The target is an S-protein homolog from Linum trigynum, and the sequence used here may be just one domain of the protein.

Target sequence: MDIVATTIWMIVATIVTGPSSLVQKVEGAIMNPTRVTVINMLTAKSDLMIHCKSKNDDLGEHVQPYQQSFAWNFRPNFWQTTLFFCSFAWQGSGDSHSFDIYVQRRDQSRCVDCRWAITENGPCLYTWRSSDYDVCYPFKN

The binder is a nanobody (VHH), with this starting sequence: QVQLQESGGGLVQAGGSLRLSCAASGSISSFDFVGWYRQAPGKQREFVAISSSTTALYAGSVKGRFTISRDNAKNTVYLQMNSLEPEDTAVYYCNVLKDSENYWGQGTQVTVSA

This is the structural model for those sequences.
């Protein structure tokens, strides 16, 4: 292994004043494979009906028992416009709910393994800083 | 915009059956979820049934007696109600979720006499 050649390639690829080298490095890191996991954490322990889609992909309809999850992998696109949105329903809800579960501009800098716990009050994102699902949002509706 | 119109309600004796229909404007194959809710006088609206294209969930009080179904060709959602009890008396509402929006019908009255 040529340590000098390897170091030169990595250093040249990260030169901040060389926009093509920096852009390539930053774009490579931003475009890393991403996984989204959606976990049923309804406190009533009801089954969670889930339907997630993007513009180009329909991920299908799923029913997750309590504490079971649905997950998928993707690469966020070059233009930073990747969006997955999900619909949710469960026994006893007052209506059906929706949430944009992955929004590239919102999420690409905070997770490449994005774990969401779904509660009756909304989705909560896992953060490694707290080791808990503590970034919570209301449902879109 | 989705418009929903329920029909099929009426008066029935306990133990009888009714089938409710919900006609939708637009293709029901494009809906994420379709459902039925009910509201008795003086009570909050309560969940009855919800369906994806493949799976249905029911309130415990109606499970085994009620069946939600759809006919995509007719753009219609159904609720088959068997073994009706006086406690099933309510206005029944059709609901759909499409494009992150809930749509509701005007309701149809079901009255179950003892």
């Amino acid at each position: 292994m040529d340590i000098v050649a390897t170091t030169i390639w990595m250093i040249v690829a990260t030169i901040v004043t060389g926009p093509s080298s920096l852009v390539q490095k930053v774009e490579g890191a931003i475009m890393n494979p991403t996984r989204v996991t959606v976990i049923n954490m309804l406190t009533a322990k009801s089954d969670l009906m889930i339907h997630c889609k993007s513009k180009n992909d329909d991920l299908g309809e799923h029913v997750q028992p309590y504490q079971q999850s649905f997950a998928w992998n993707f690469r966020p696109n070059f233009w930073q416009t990747t969006l997955f949105f999900c619909s949710f329903a469960w026994q006893g809800s007052g209506d059906s709910h929706s949430f944009d579960i992955y929004v590239q501009r919102r999420d690409q800098s905070r997770c490449v393994d994005c774990r969401w716990a779904i509660t009756e009050n909304g989705p909560c994102l896992y953060t490694w800083r707290s080791s808990d699902y503590d970034v919570c949002y209301p449902f879109k509706n | 915009q989705v418009q929903l119109q329920e029909s099929g309600g009426g008066l029935v004796q306990a133990g009888g059956s009714l089938r409710l229909s919900c006609a939708a404007s637009g293709s029901i194959s494009s809906f994420d979820f379709v459902g039925w809710y009910r509201q008795a006088p003086g009570k909050q609206r309560e969940f009855v049934a919800i369906s994806s294209s493949t799976t249905a969930l029911y309130a415990g009080s109606v499970k085994g007696r009620f069946t939600i179904s759809r006919d995509n060709a007719k753009n219609t959602v159904y609720l088959q109600m068997n073994s009706l009890e006086p406690e099933d008396t309510a206005v029944y509402y059709c609901n759909v979720l499409k494009d992150s929006e809930n749509y509701w019908g005007q309701g149809t009255q079901v009255t179950v006499s003892a």

Residues are numbered sequentially along each chain, not by an antibody scheme. The site on the target spans strands carrying Met49, His51, Lys53, Val63 and Ser87 to Ala89, together with loops carrying Asp47, Glu61, Trp90 to Ser96, Lys140 and Asn141. Every structure described here, and every gain, loss or tie, is computed rather than measured. Each candidate is made from the best design so far, called the template, and compared with it.

## Candidate 1: S100A

Predicted affinity for the target after S100A: reduced. Ser100, in the binder's CDR3, rests against target Lys140 and hydrogen bonds through its backbone to Asn141. Alanine removes only the hydroxyl, which suggests a role for that group, but the variant cannot be placed reliably enough to show what changes.

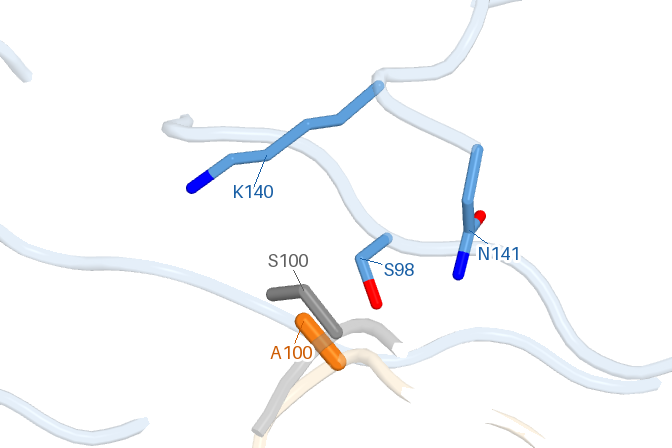
S100A near target Ser98, Lys140 and Asn141, with the old side chain in gray, the new one in orange and target residues in blue. Each close-up shows one of several predicted models, with close polar atoms joined by dashes; the discussion ignores those that don't recur across predictions.

## Candidate 2: L57V

L57V seems to diminish predicted affinity sharply. Leu57 in CDR2 lies against target Asp47 and Met49, while the valine variant has no dependable binding pose. Valine is shorter and branches next to the backbone, so it may be unable to reach that surface.

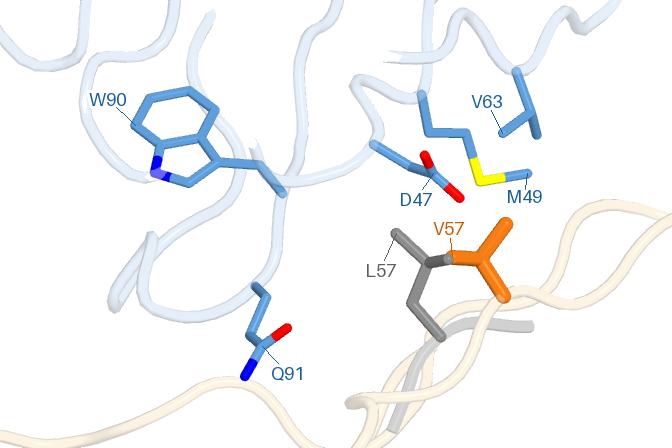
L57V with target Asp47, Met49, Val63, Trp90 and Gln91.

## Candidate 3: N95D

The N95D form of the binder is predicted to grip the target far less tightly. Asn95, at the base of CDR3, only grazes target Ser96, and the variant's placement is uncertain. One possible cause is that a negative charge is unwelcome near the target loop bearing Asp95.

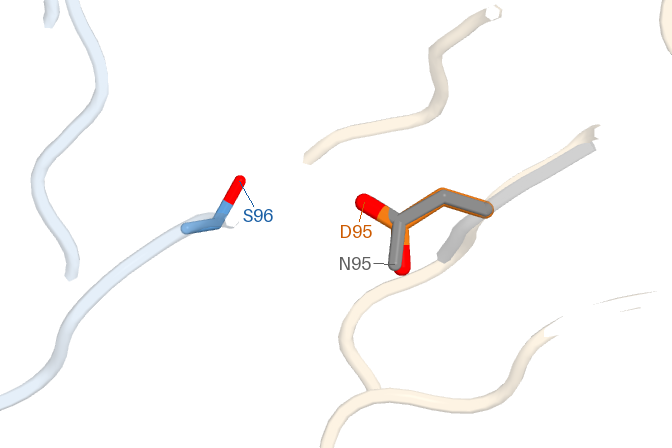
N95D laid onto the template's pose, beside target Ser96.

## Candidate 4: S52Y

Computed affinity after S52Y: greatly reduced. Ser52 in CDR2 touches target Met49 and hydrogen bonds to Glu61, which also accepts bonds from binder Ser53 and Thr54. No convincing complex emerges with tyrosine, whose ring probably crowds this closely fitted polar cluster.

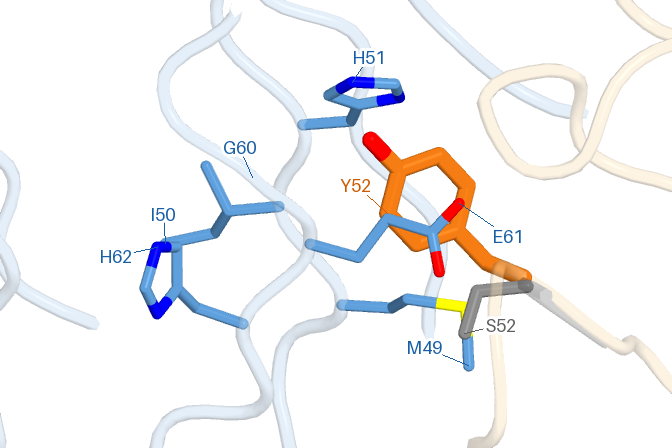
S52Y overlaid on the template's pose, near target Met49, His51, Glu61 and His62.

## Candidate 5: I50V

I50V seems to enhance modelled affinity, and this candidate becomes the template. Both isoleucine and valine at this CDR2 position sit against target Ala89. Shedding one carbon may ease the fit while keeping it hydrophobic, though the unchanged contact does not itself explain the gain.

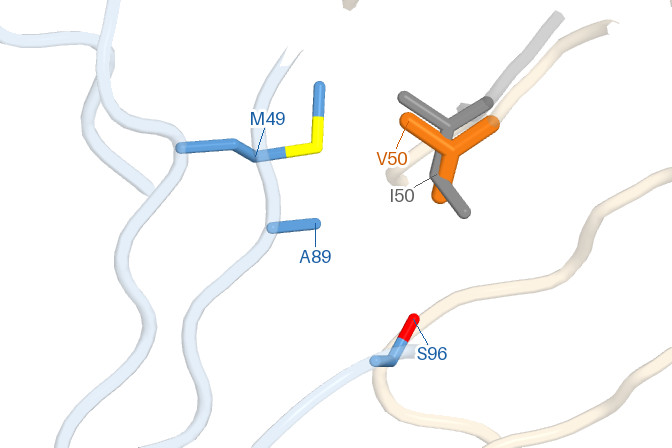
I50V with target Met49, Ala89 and Ser96.

## Candidate 6: L57V

The L57V form of the new template is expected to hold the target much less tightly. Binder Leu57 now leans on target Met49 and Trp90, and valine again leaves the complex without a reliable arrangement. The same result in two backgrounds supports the idea that leucine's reach matters.

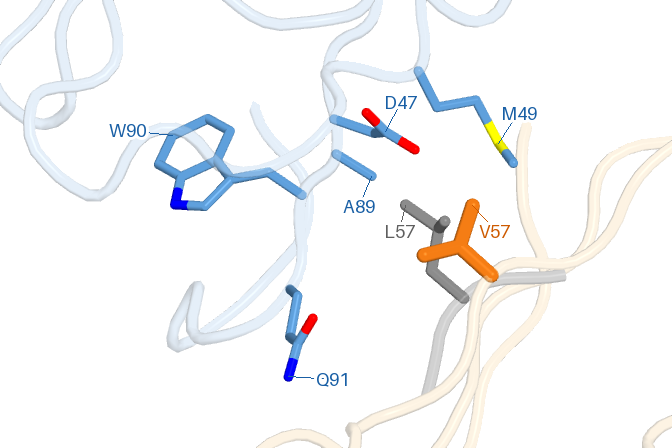
L57V among target Asp47, Met49, Ala89, Trp90 and Gln91.

## Candidate 7: Y58L

Predicted affinity after Y58L: about unchanged. Tyr58 in CDR2 hydrogen bonds to target Gln91 through its backbone, and leucine does the same, while binder Phe47 picks up a contact with target Trp90. The aromatic ring appears dispensable, but with no clear gain the template keeps tyrosine.

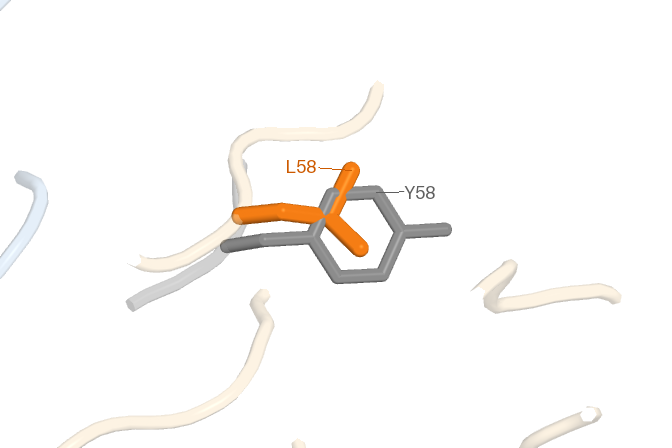
Y58L, with no target residue close enough to be drawn.

## Candidate 8: D99E

D99E seems to raise computed affinity, and it joins I50V in the template. Neither aspartate nor glutamate at this CDR3 position makes a persistent contact with the target, so the contacts leave the gain unexplained. The mutation keeps the negative charge and lengthens the side chain by one carbon.

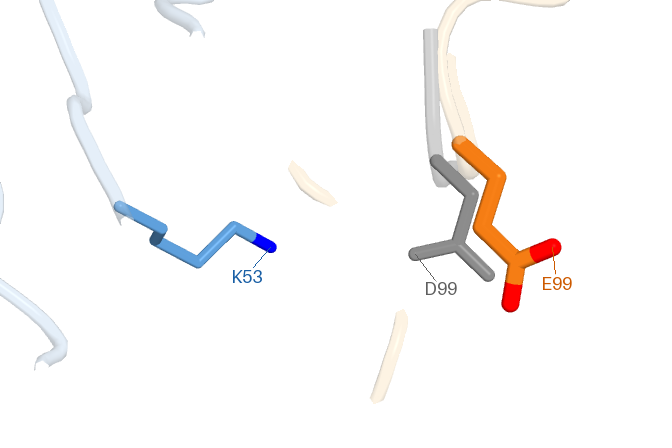
D99E with target Lys53.

## Candidate 9: S52T

The S52T form is predicted to bind far more weakly. Binder Ser52 fits against target Met49 and bonds to Glu61, whereas the threonine variant has no trustworthy pose. Threonine keeps a hydroxyl and adds only a methyl group, so this result and the tyrosine one together suggest very little spare room.

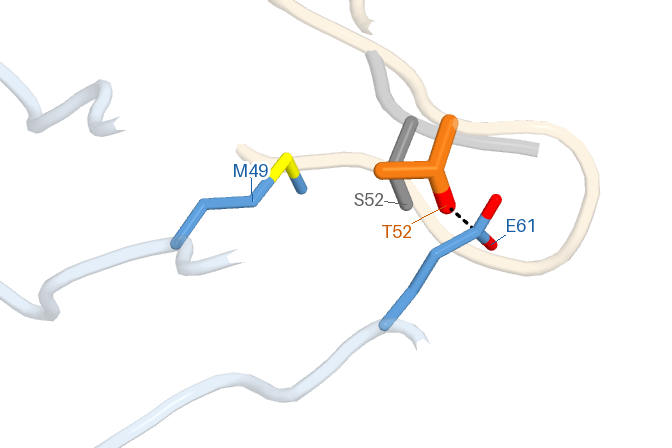
S52T beside target Met49 and Glu61.

## Candidate 10: Y58H

Modelled affinity after Y58H: reduced. The backbone bond from this CDR2 position to target Gln91 survives, and binder Val50 even gains a contact with target Met49, so the contacts do not account for the loss. Since leucine is tolerated, the position may prefer something less polar than histidine.

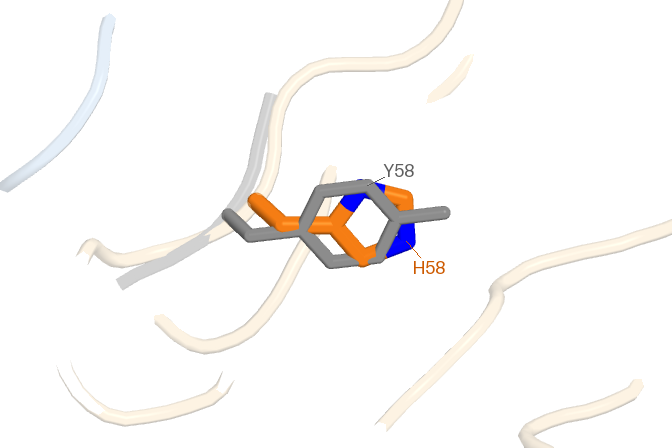
Y58H, with no target residue near enough to appear.

## Candidate 11: N95L

N95L seems to lower predicted affinity. Where binder Asn95 skims target Ser96, leucine presses on target Asp95. Over in CDR1, Asp32 loses its hydrogen bond to target His51, and Phe33 loses touch with target Ile50. A hydrocarbon side chain set against a carboxylate may displace water without offering a polar partner in return.

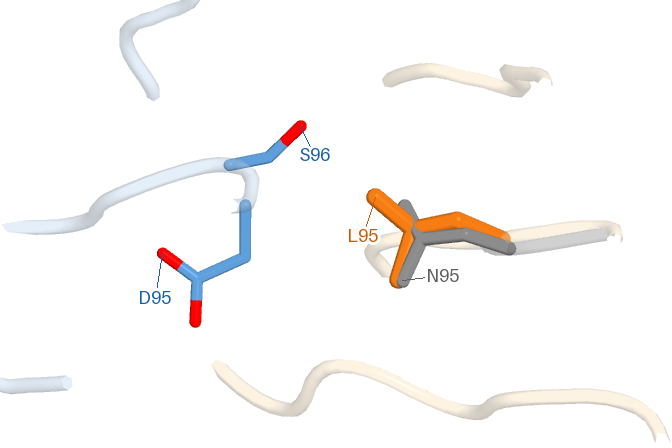
N95L next to target Asp95 and Ser96.

## Candidate 12: S52Y/S100Q

The S52Y/S100Q form is expected to grip the target far less tightly. In the template, Ser52 engages target Met49 and Glu61, and the Ser100 backbone bonds to target Asn141. The double mutant cannot be positioned with confidence. S52Y, already very damaging alone in the starting design, could explain the loss, and the effect of glutamine remains unknown.

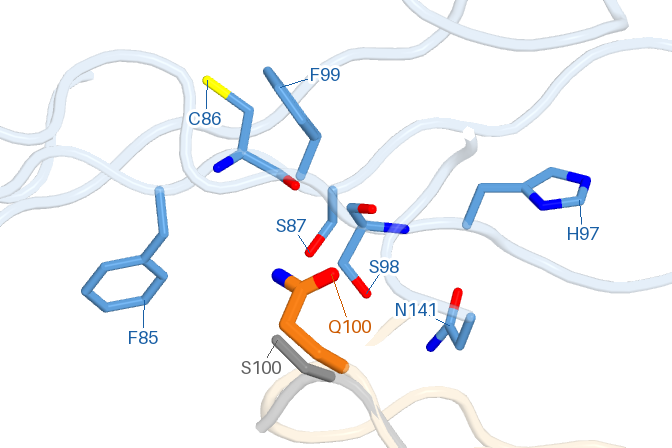
S100Q laid onto the template's pose, near target Phe85, Ser87, Ser98 and Asn141.

## Candidate 13: L97V

Computed affinity for the target after L97V: sharply reduced. Leu97 in CDR3 lies across target Ser87 and Ser96, and no dependable pose is found with valine. As at binder position 57, the shorter side chain may fail to fill the space that leucine occupies.

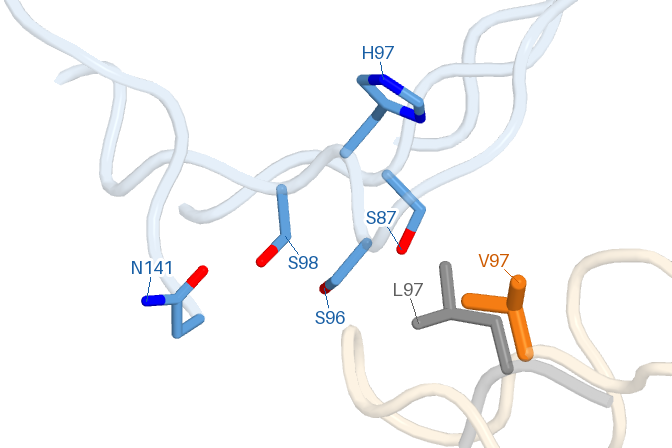
L97V with target Ser87, Ser96, His97, Ser98 and Asn141.

## Candidate 14: L97N

L97N seems to diminish modelled affinity. Asparagine keeps the contact with target Ser96 and replaces leucine's packing against Ser87 with a hydrogen bond. Meanwhile, binder Asp32 loses its own bond to Ser87, and binder Phe33 and Ser52 lose contact with target His51 and Met49, respectively. Asparagine branches at the same point as leucine, which may be why it costs less than valine, but its new bond apparently does not repay the lost packing.

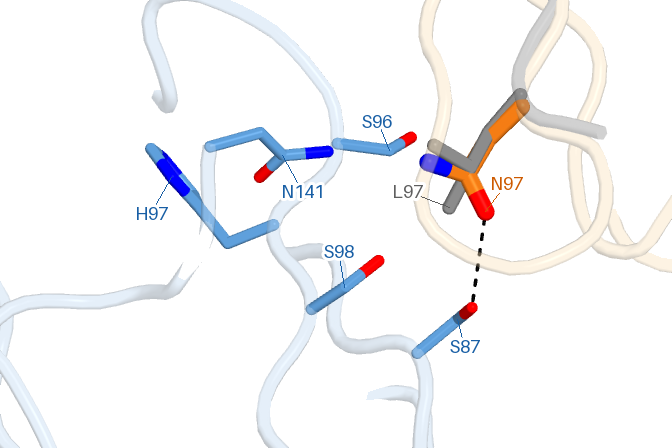
L97N among target Ser87, Ser96, His97, Ser98 and Asn141.

## Candidate 15: T55Y/N95H

The T55Y/N95H form is predicted to grip the target more tightly, and both mutations enter the template. In CDR2, Thr55 touches target Met49 and Val63, whereas the larger tyrosine spreads across Glu61, His62 and Val63. In CDR3, His95 brushes target Asp95 and Ser96, as lightly as asparagine meets Ser96.

Elsewhere, binder Val50 gains contact with target Met49, and binder Leu57 with target Asp47 and Gln91. Binder Asp32 gives up its hydrogen bonds to target His51 and Ser87, and Phe33 its contact with target Ile50. Broader CDR2 packing is a plausible source of the gain, but neither mutation is tested alone, so neither can take the credit.

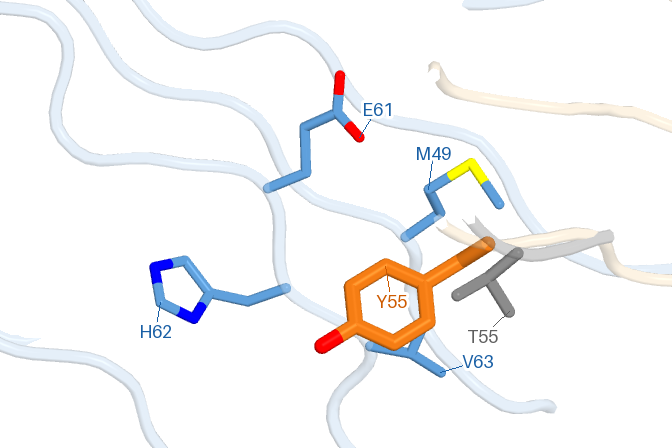
T55Y with target Met49, Glu61, His62 and Val63.

## Candidate 16: S100G

S100G seems to weaken predicted affinity greatly, so serine stays. Glycine keeps the backbone bond to target Asn141 but loses the contact with Lys140. Binder His95 settles against target Ser96, while Val50 and Leu57 lose the contacts they have just gained. Alanine also does worse here, so the serine side chain may help hold CDR3 in shape, with glycine's flexibility adding to the cost.

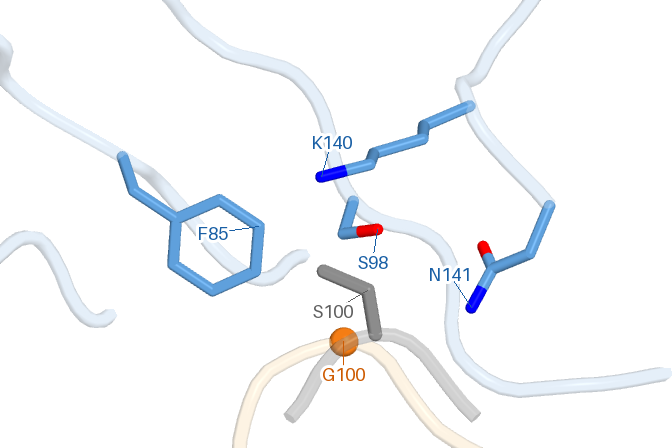
S100G near target Phe85, Ser98, Lys140 and Asn141.

## The resulting design

The best design overall is candidate 15, which carries I50V/T55Y/N95H/D99E. Its predicted binding is far better than that of the starting nanobody, and its interface is modelled with confidence.

Final sequence: QVQLQESGGGLVQAGGSLRLSCAASGSISSFDFVGWYRQAPGKQREFVAVSSSTYALYAGSVKGRFTISRDNAKNTVYLQMNSLEPEDTAVYYCHVLKESENYWGQGTQVTVSA

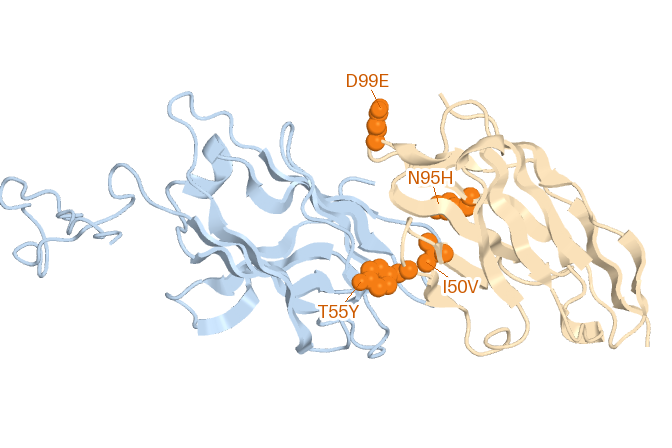
The whole final complex, with the target in pale blue, the binder in pale orange and the I50V/T55Y/N95H/D99E side chains as orange spheres.

## What the target wants from a binder

The predictions favor a CDR2 that surrounds target Glu61 with small hydrogen bond donors: Ser52, Ser53 and Thr54. Around this cluster they favor well-fitted packing, with binder Val50 against target Met49 and Ala89, and binder Leu57 reaching target Asp47, Met49, Val63 and Gln91. Binder Tyr55 and His95 are favored as a pair.

In CDR3, the preferred residues are Leu97 against target Ser96, Ser100 against target Lys140 and Asn141, and Glu99 for reasons the contacts do not reveal. The modelled interface also includes a salt bridge from binder Asp32 to target Lys53, the ring of binder Phe33 on the target's strands, and binder Asn102 bonded to the backbone of target Ser96, although no candidate tests these positions.

On the binder, the predictions argue against enlarging Ser52, shortening Leu57 or Leu97 to valine, making position 97 polar, trimming Ser100, placing histidine at 58, or placing aspartate or leucine at 95. Size and shape appear to count as much as chemical class, since a difference of one carbon helps predicted binding at positions 50 and 99 and severely harms it at 52, 57 and 97.